# A minibinder against a helical face of octanoyltransferase

A protein surface that mixes hydrophobic and polar side chains poses a double problem. A binder must cover the oily groups, yet also find partners for the amides, hydroxyls and charges that it cuts off from water. The site considered here, on octanoyltransferase from *Wigglesworthia glossinidia*, is such a surface. All structures and binding outcomes below are computed predictions, not experimental measurements.

Target sequence: MNKVNFRILGLQKYQDIYYIMQKFITCLKKNNINEIWLLEHYPVFTQGNSDNFNKKYIFNIPVVKTDRGGHMTFHGPGQKIIYFLLNIKNLNIKISKLIFYLENIIISTLSYFKINSYSIKNSPGVYVDKKKICSIGLRIKDGYSLHGLALNVDMDLYPFSHIHPCGDKNIKMTQIRDLISNINLEKLNTQIINNCKKFLMMNNFEINFLNSIKIF

Starting binder, 69 residues: MSLKEKILKIAKKILEKDKYKKKDVKKFFKLLKKFTKKYGEEKAYELKGFFKNAIINGTNLAGESKKDF

Computed backbone of the complex, before any changes:
Amino acid sequence: MNKVNFRILGLQKYQDIYYIMQKFITCLKKNNINEIWLLEHYPVFTQGNSDNFNKKYIFNIPVVKTDRGGHMTFHGPGQKIIYFLLNIKNLNIKISKLIFYLENIIISTLSYFKINSYSIKNSPGVYVDKKKICSIGLRIKDGYSLHGLALNVDMDLYPFSHIHPCGDKNIKMTQIRDLISNINLEKLNTQIINNCKKFLMMNNFEINFLNSIKIF
Amino acid sequence: MSLKEKILKIAKKILEKDKYKKKDVKKFFKLLKKFTKKYGEEKAYELKGFFKNAIINGTNLAGESKKDF
Repeated sequence: MNKVNFRILGLQKYQDIYYIMQKFITCLKKNNINEIWLLEHYPVFTQGNSDNFNKKYIFNIPVVKTDRGGHMTFHGPGQKIIYFLLNIKNLNIKISKLIFYLENIIISTLSYFKINSYSIKNSPGVYVDKKKICSIGLRIKDGYSLHGLALNVDMDLYPFSHIHPCGDKNIKMTQIRDLISNINLEKLNTQIINNCKKFLMMNNFEINFLNSIKIF
Repeated sequence: MSLKEKILKIAKKILEKDKYKKKDVKKFFKLLKKFTKKYGEEKAYELKGFFKNAIINGTNLAGESKKDF
């Protein structure tokens, strides 16, 4: 019996959520609790553990070093963030399989809106017409997954031009707004949540839906 | 075991083993088609989303054709 708290947190500072994520793991482990957080961030560049970048700012946007897998990426308003703080032993799957499921949460969500998307082997993320629409990066710490996915919905994509996502200057970013006009954001959130529920149900999680802006 | 439970059981088997045997994938889609015919498209929606897309995606990543089911 695996309990998961699903939280909708709104717009958050990255460093606050990153700090809470790192500290909360001890509490989650002690109580055998899992967390999924749906949120957005103020503009931030985040470095993964594959980066050698040392600047604190790029054009007045802060750069934060993280323990996340992968390379530098960008977050900002209009990008849906889902963090998955899951007990890996209870999932009993490899990290690559977790990434596969996260990709399919997004692929299924986009399919509802008639957006055809796909995975690329050994390249975590979700793609549409050879452009990345969802970035995925994870870390395992103390038996829990950390971080998650970032779906581009209706955001400023220009900051991505200052970095090389996945270390590849040729990767282009896209978003839902560039593919369909008049996206219904309530239906989008409903589909994201429903596909997360199906992933959780398949893995024997018991879901608590919490309408909380704070994580204590 | 209900038809829905059979569909979920075969979907879980396919996805957990990370093996997309043609036999198992064909069985999944056959059961899904039967469920849709018996209960209608709206009730089949919860099964068509995540599980169908995940099985198709996994089949493509493993080098299996998705279009012949």

In the starting model, the binder's helix 3 lies across the target from Phe100 to Tyr112 and against Lys198, Phe199 and Met202. Helix 1 and the following loop reach target Met202 and Lys97. Each mutant is made from, and compared with, the parent sequence, meaning the best design so far.

## The contact faces of helices 1 and 3

Together, the L15V, E46M and N53D mutations severely compromise predicted affinity. In the parent, binder Leu15 rests against target Phe100, Tyr101 and Met202, Glu46 makes a backbone hydrogen bond to target Lys198, and Asn53 hydrogen-bonds to target Ser108. The mutant cannot be placed reliably on the target. Valine's shorter reach and a new charge beside Ser108 are both plausible costs.

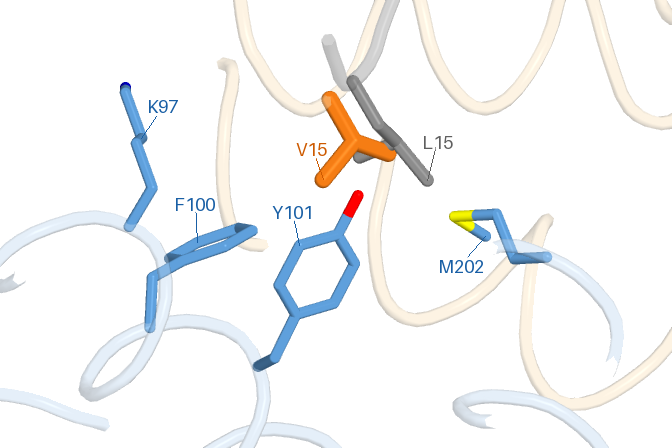
L15V beside target Lys97, Phe100, Tyr101 and Met202, with the old side chain gray, the new one orange and target residues blue. Here and below, any dashes link polar atoms that lie close in one sampled model; a bond that most other predictions lack is treated as absent in the text.

The K12R, Y45F, E46L mutant is built from the same parent and is predicted to be much the weaker binder. Binder Lys12 originally touches target Met202, and Tyr45 leans on target Tyr112. No dependable pose emerges. Two mutations are conservative, which casts suspicion on the loss of Glu46 without isolating it.

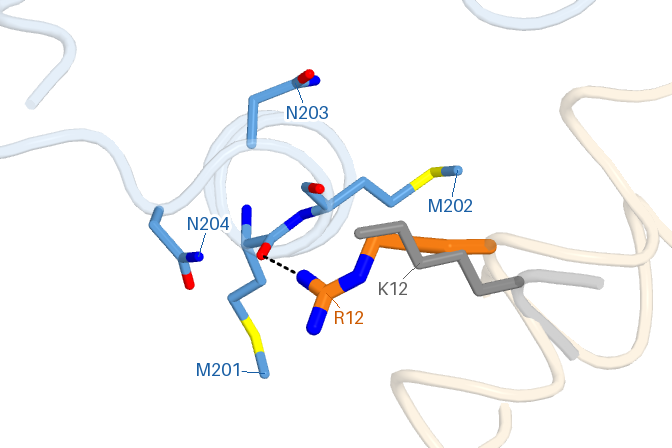
K12R near target Met201, Met202, Asn203 and Asn204.

Once E16T, A54L and L61M are introduced, the design becomes a far weaker binder in the prediction, with no settled position. Binder Glu16 only grazes the target, but Ala54 sits against target Phe100 and Asn104, and Leu61 also covers Phe100. Leucine may be too large for the space that alanine fills.

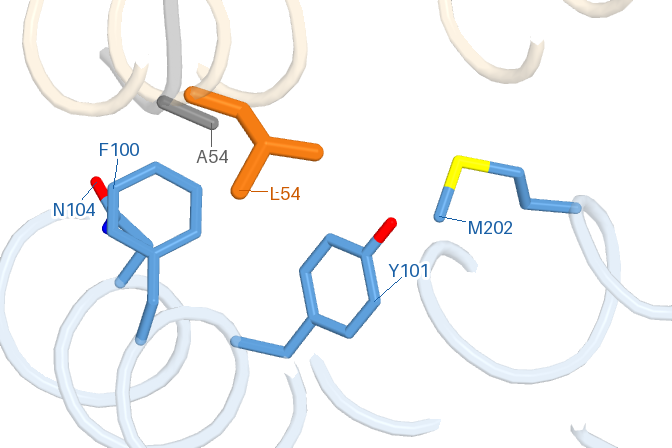
A54L among target Phe100, Tyr101, Asn104 and Met202.

With L15A, D18Y and F50D, computed binding goes down sharply and the pose is uncertain. These mutations trim binder Leu15, remove the charge that pairs Asp18 with target Lys97, and replace a ring lodged against target Asn104, Ile105, Lys198 and Phe199. Burying a carboxylate there would probably be expensive, though any of the three could contribute.

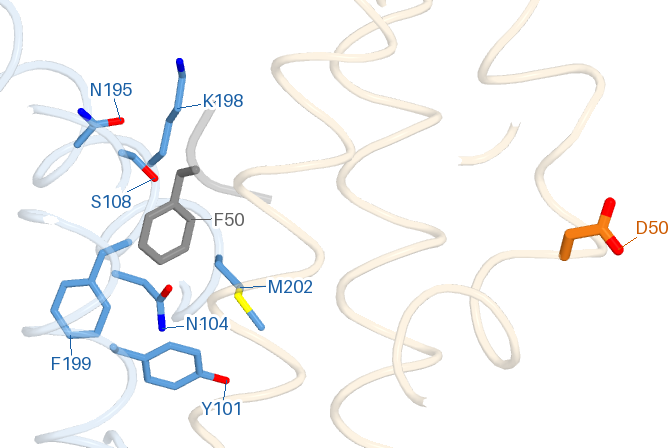
F50D laid onto the parent's pose, near target Tyr101, Asn104, Lys198 and Phe199.

In the K17E mutant, the binder's predicted hold on the target is stronger. Neither lysine nor glutamate at this helix 1 position makes a lasting target contact, so contacts do not explain the gain. A less positive binder may better suit a site bearing several lysines. K17E joins the parent sequence.

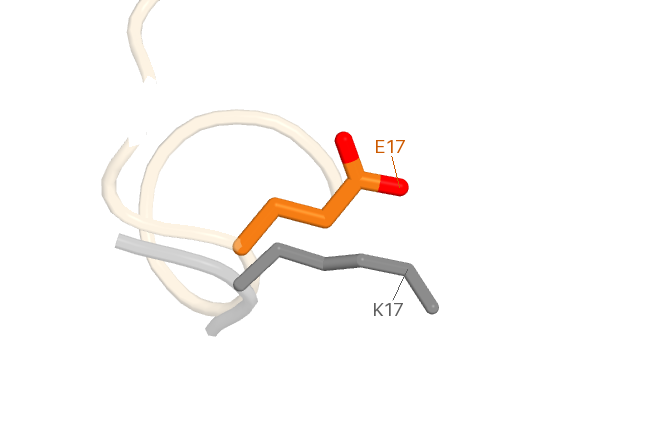
K17E, with no target residue close enough to be drawn.

The L15Y mutation greatly compromises predicted affinity. The binder leucine's contacts with target Phe100, Tyr101 and Met202 give way to a complex that cannot be modelled with confidence. Tyrosine is probably too bulky or too polar here. Since valine and alanine also appear in losing mutants, the position may favor leucine's particular shape.

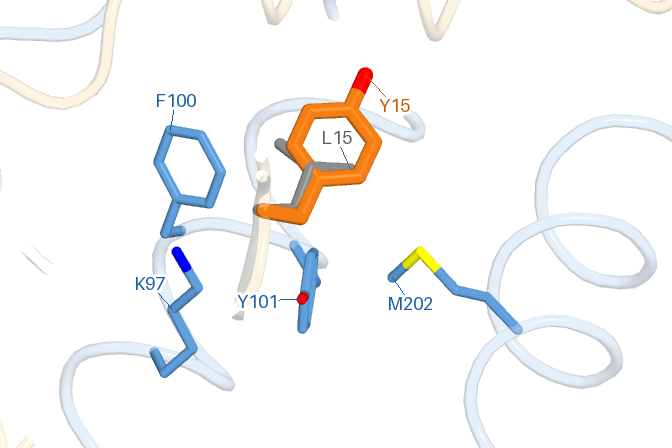
L15Y laid onto the parent's pose, beside target Lys97, Phe100, Tyr101 and Met202.

## Helix 3 around target Asn104

The N57R mutant is predicted to be neither stronger nor weaker than its parent. Binder Asn57 hydrogen-bonds to target Asn104 and Ser119. Arginine keeps both bonds and reaches further along the target, forming a salt bridge with Glu103, bonding to the Phe100 backbone and touching Ile107. Meanwhile binder Leu15, Asn53 and Ala54 lose some packing, which may cancel the benefit. The parent keeps asparagine.

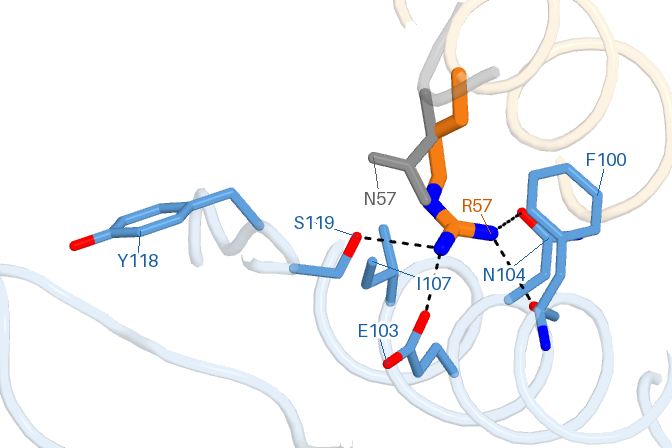
N57R with target Phe100, Glu103, Asn104, Ile107 and Ser119.

Once F50L, F51L and L61F are introduced, the design is expected to bind far more weakly. Binder Phe50 and Phe51 both lie against target Lys198, with Phe51 also covering target Met201 and Met202. Leucines remain hydrophobic but offer less surface, while a ring at binder position 61 may crowd target Phe100. Without a trustworthy pose, these explanations remain conjecture.

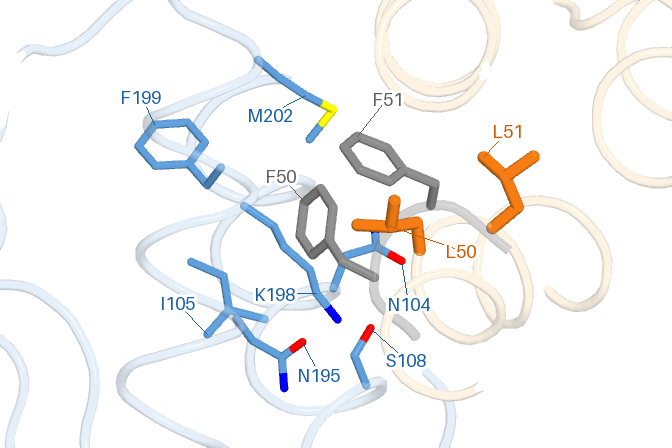
F50L and F51L facing target Asn104, Ile105, Lys198, Phe199 and Met202.

For E16Q, F50L and L61F, modelled binding goes down steeply, and the arrangement is again unresolved. Binder Phe51 is intact this time, so keeping that ring is not enough. The shared F50L and L61F mutations are the likelier causes, because binder Glu16 merely brushes target Tyr101.

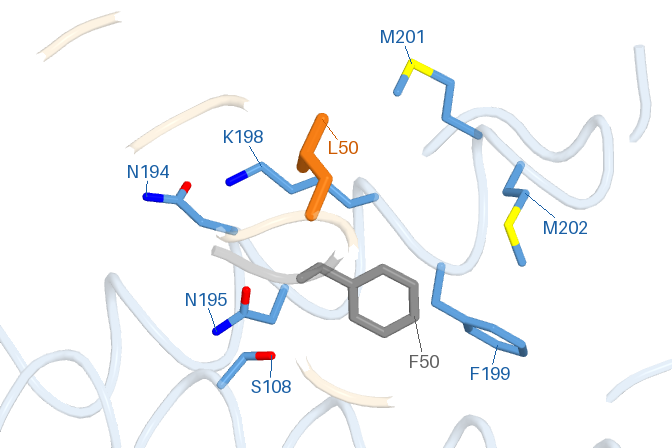
F50L laid onto the parent's pose, near target Asn195, Lys198, Phe199 and Met202.

In the E17Q, A54S, N57R mutant, the computed hold on the target is much weaker, and no clear binding mode remains. N57R alone is neutral, which points toward its companions. E17Q removes the charge introduced by K17E, and A54S adds a hydroxyl where the binder's methyl group meets target Asn104.

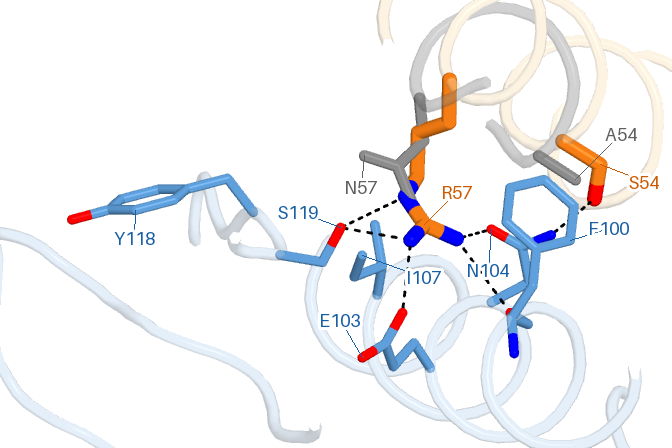
N57R and A54S near target Phe100, Glu103, Asn104 and Ser119.

The K4E, K43Y and N57R mutations together boost predicted affinity greatly. Binder Arg57 again pairs with target Glu103 and bonds to Phe100, Asn104 and Ser119. Binder positions 4, in helix 1, and 43, in helix 3, make no persistent target contact before or after. Elsewhere, binder Tyr45 gains a hydrogen bond to the target's Ser108 backbone and Glu46 gains one to target Gln191, while Leu15 loses contact with target Lys97, Phe100 and Tyr101.

Arginine alone gave no gain, so removing the two lysines presumably contributes, perhaps through overall charge or the seating of helix 3. All three mutations enter the parent sequence.

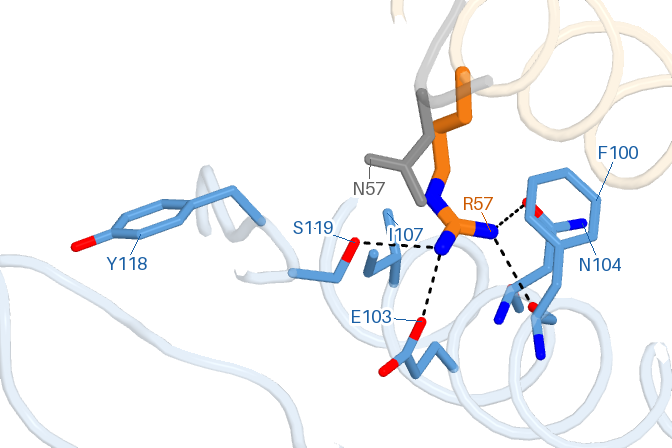
N57R beside target Phe100, Glu103, Asn104, Ile107 and Ser119.

## The loop at target Lys97 and the middle of helix 3

The Y20K, E46D, G49W mutant, built from this new parent, is predicted to be a far weaker binder. In the binder's loop, Tyr20 hydrogen-bonds to target Lys97. Lysine instead brings a like charge close to it, and the salt bridge from binder Asp18 disappears. The shorter Asp46 keeps target Asn194 but loses Gln191, and Trp49 only skims target Ser108 and Ser111. Repulsion and lost reach may both matter.

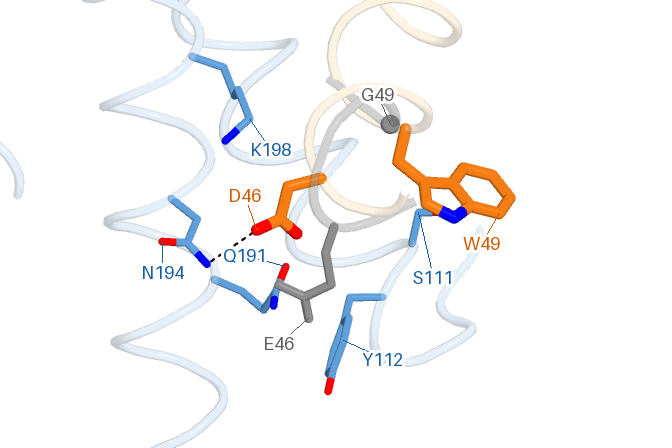
E46D and G49W near target Ser111, Tyr112, Gln191 and Asn194.

Once F51Y is introduced, the design becomes a weaker binder in the model. Either ring lies against target Lys198 and Met202, so the visible differences are elsewhere. Binder Asp18 and Tyr20 release target Lys97, and Tyr45 loses its bond to target Ser108. Contacts gained by binder Lys12 and Leu15 apparently do not compensate.

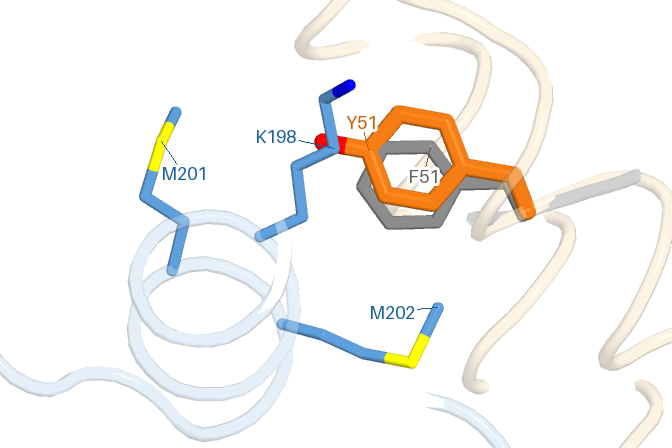
F51Y against target Lys198, Met201 and Met202.

With K21A, predicted binding goes down a long way. This binder loop position has no stable target contact in either form, yet its neighbors Asp18 and Tyr20 let go of target Lys97, and binder Leu15 trades target Met202 for Phe100 and Lys97. Lys21 may help shape the loop that presents those neighbors.

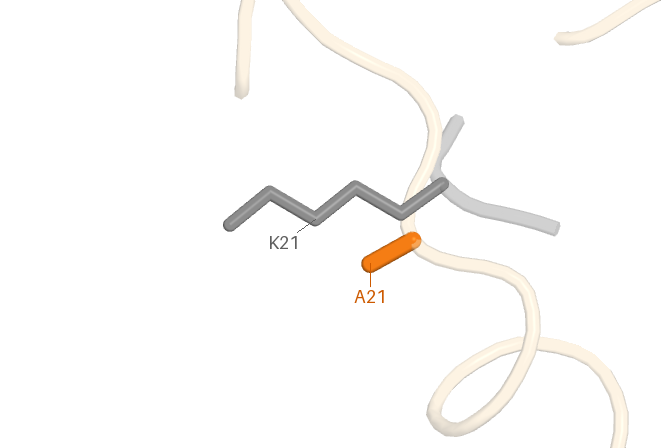
K21A, with no target residue near enough to be shown.

In the K48F, F51Y, A62S mutant, the binder's modelled hold is stronger. Tyr51 retains the packing against target Lys198 and Met202, while helix 3 positions 48 and 62 form no regular target contacts. This time the loop keeps its bonds to target Lys97. Because F51Y alone is unfavorable, one or both companions probably offset its cost, though the contacts do not show how. All three are carried forward.

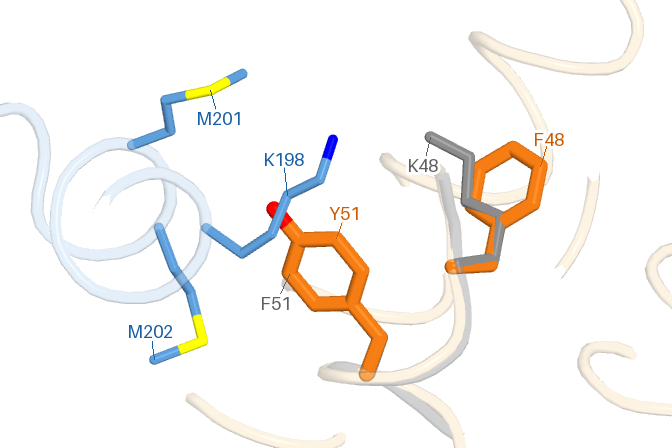
F51Y and K48F with target Lys198, Met201 and Met202.

## The target helix from Gln191 to Met202

The K12V, F50D and Y51M mutations heavily compromise expected affinity, leaving no credible pose. In the parent, binder Phe50 is surrounded by target Tyr101, Asn104, Ile105, Asn195, Lys198 and Phe199, a space that a small, charged aspartate seems ill suited to fill. The mutant also gives up the Tyr51 ring and Lys12, which touches target Met202 and bonds to Asn204, so the cause cannot be singled out.

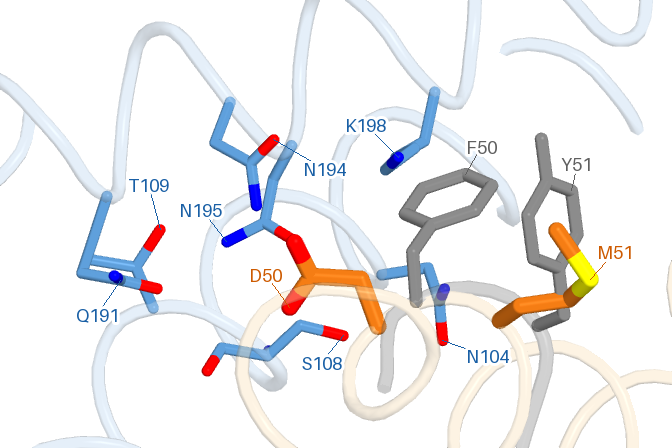
F50D and Y51M laid onto the parent's pose, near target Asn104, Ser108, Asn195 and Lys198.

The E46I mutant is computed to be much the weaker binder. The binder's glutamate side chain hydrogen-bonds to target Gln191 and Asn194, whereas isoleucine retains only a backbone bond to Asn194. The pose shifts, and binder Lys12 leaves target Met202. These target amides appear to need a long hydrogen-bond acceptor, consistent with the earlier mutants carrying methionine, leucine or aspartate here.

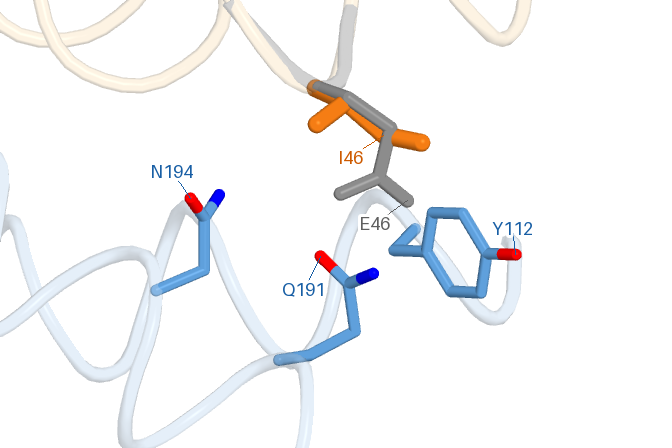
E46I beside target Tyr112, Gln191 and Asn194.

Once D18Y, E46F and L47N are introduced, the design is predicted to bind more weakly. Binder Tyr18 cannot keep the salt bridge to target Lys97, and Tyr20 loses its bond there too. Phe46 rests on target Asn194 but forfeits the side-chain hydrogen bonds. Asn47 scarcely reaches target Lys198, to which Leu47 made a backbone bond. New contacts from binder Tyr51 and Phe69 may soften these losses.

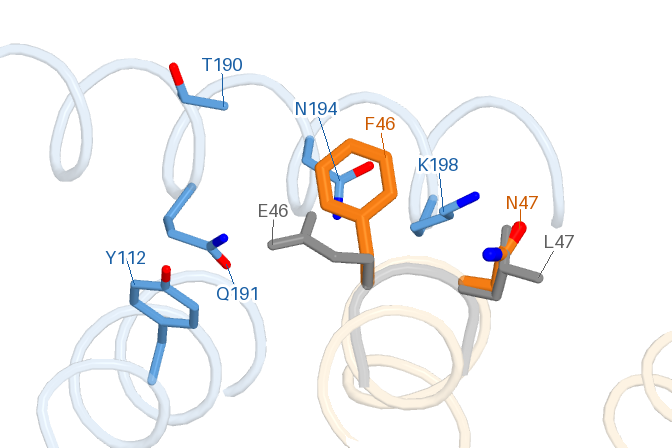
E46F and L47N near target Tyr112, Gln191, Asn194 and Lys198.

## The interface as a whole

The best design carries K4E, K17E, K43Y, K48F, F51Y, N57R and A62S. Its interface is modelled with confidence, and its predicted binding is far better than that of the start.

Final sequence: MSLEEKILKIAKKILEEDKYKKKDVKKFFKLLKKFTKKYGEEYAYELFGFYKNAIIRGTNLSGESKKDF

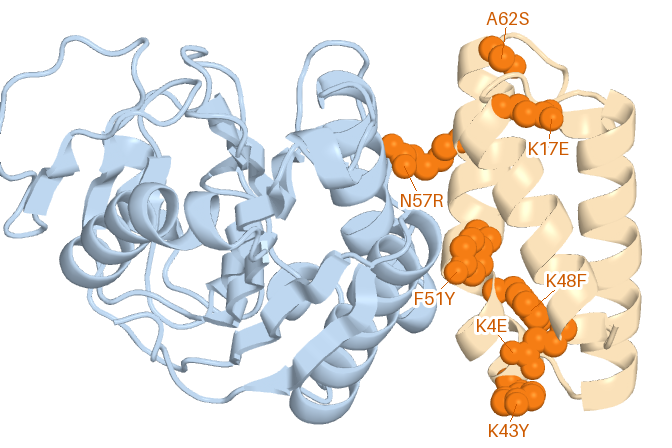
The whole final complex, with the target pale blue, the binder pale orange and side chains that differ from the start as orange spheres.

The predictions favor a closely fitted hydrophobic center. Binder Phe50 sits against target Ile105 and Phe199, and an aromatic ring at 51 covers target Lys198 and Met202, with tyrosine succeeding only alongside other mutations. Binder Leu15 also meets Met202, while a small Ala54 and Leu61 adjoin target Phe100. The preferences at 50, 54 and 61 rest on combined mutations and are less certain.

Around this center, the models favor matched polar groups: glutamate at binder position 46 for target Gln191 and Asn194, and Asp18 and Tyr20 for target Lys97, with binder Lys21 retained beside them. Arginine at 57 complements target Glu103, although its extra contacts bring no predicted gain alone. Every improvement also replaces a binder lysine outside the contact surface, but K21A shows that this is no general rule. The predictions argue against charge at 50, tyrosine at 15, a hydrophobic side chain at 46, and a positive group facing target Lys97.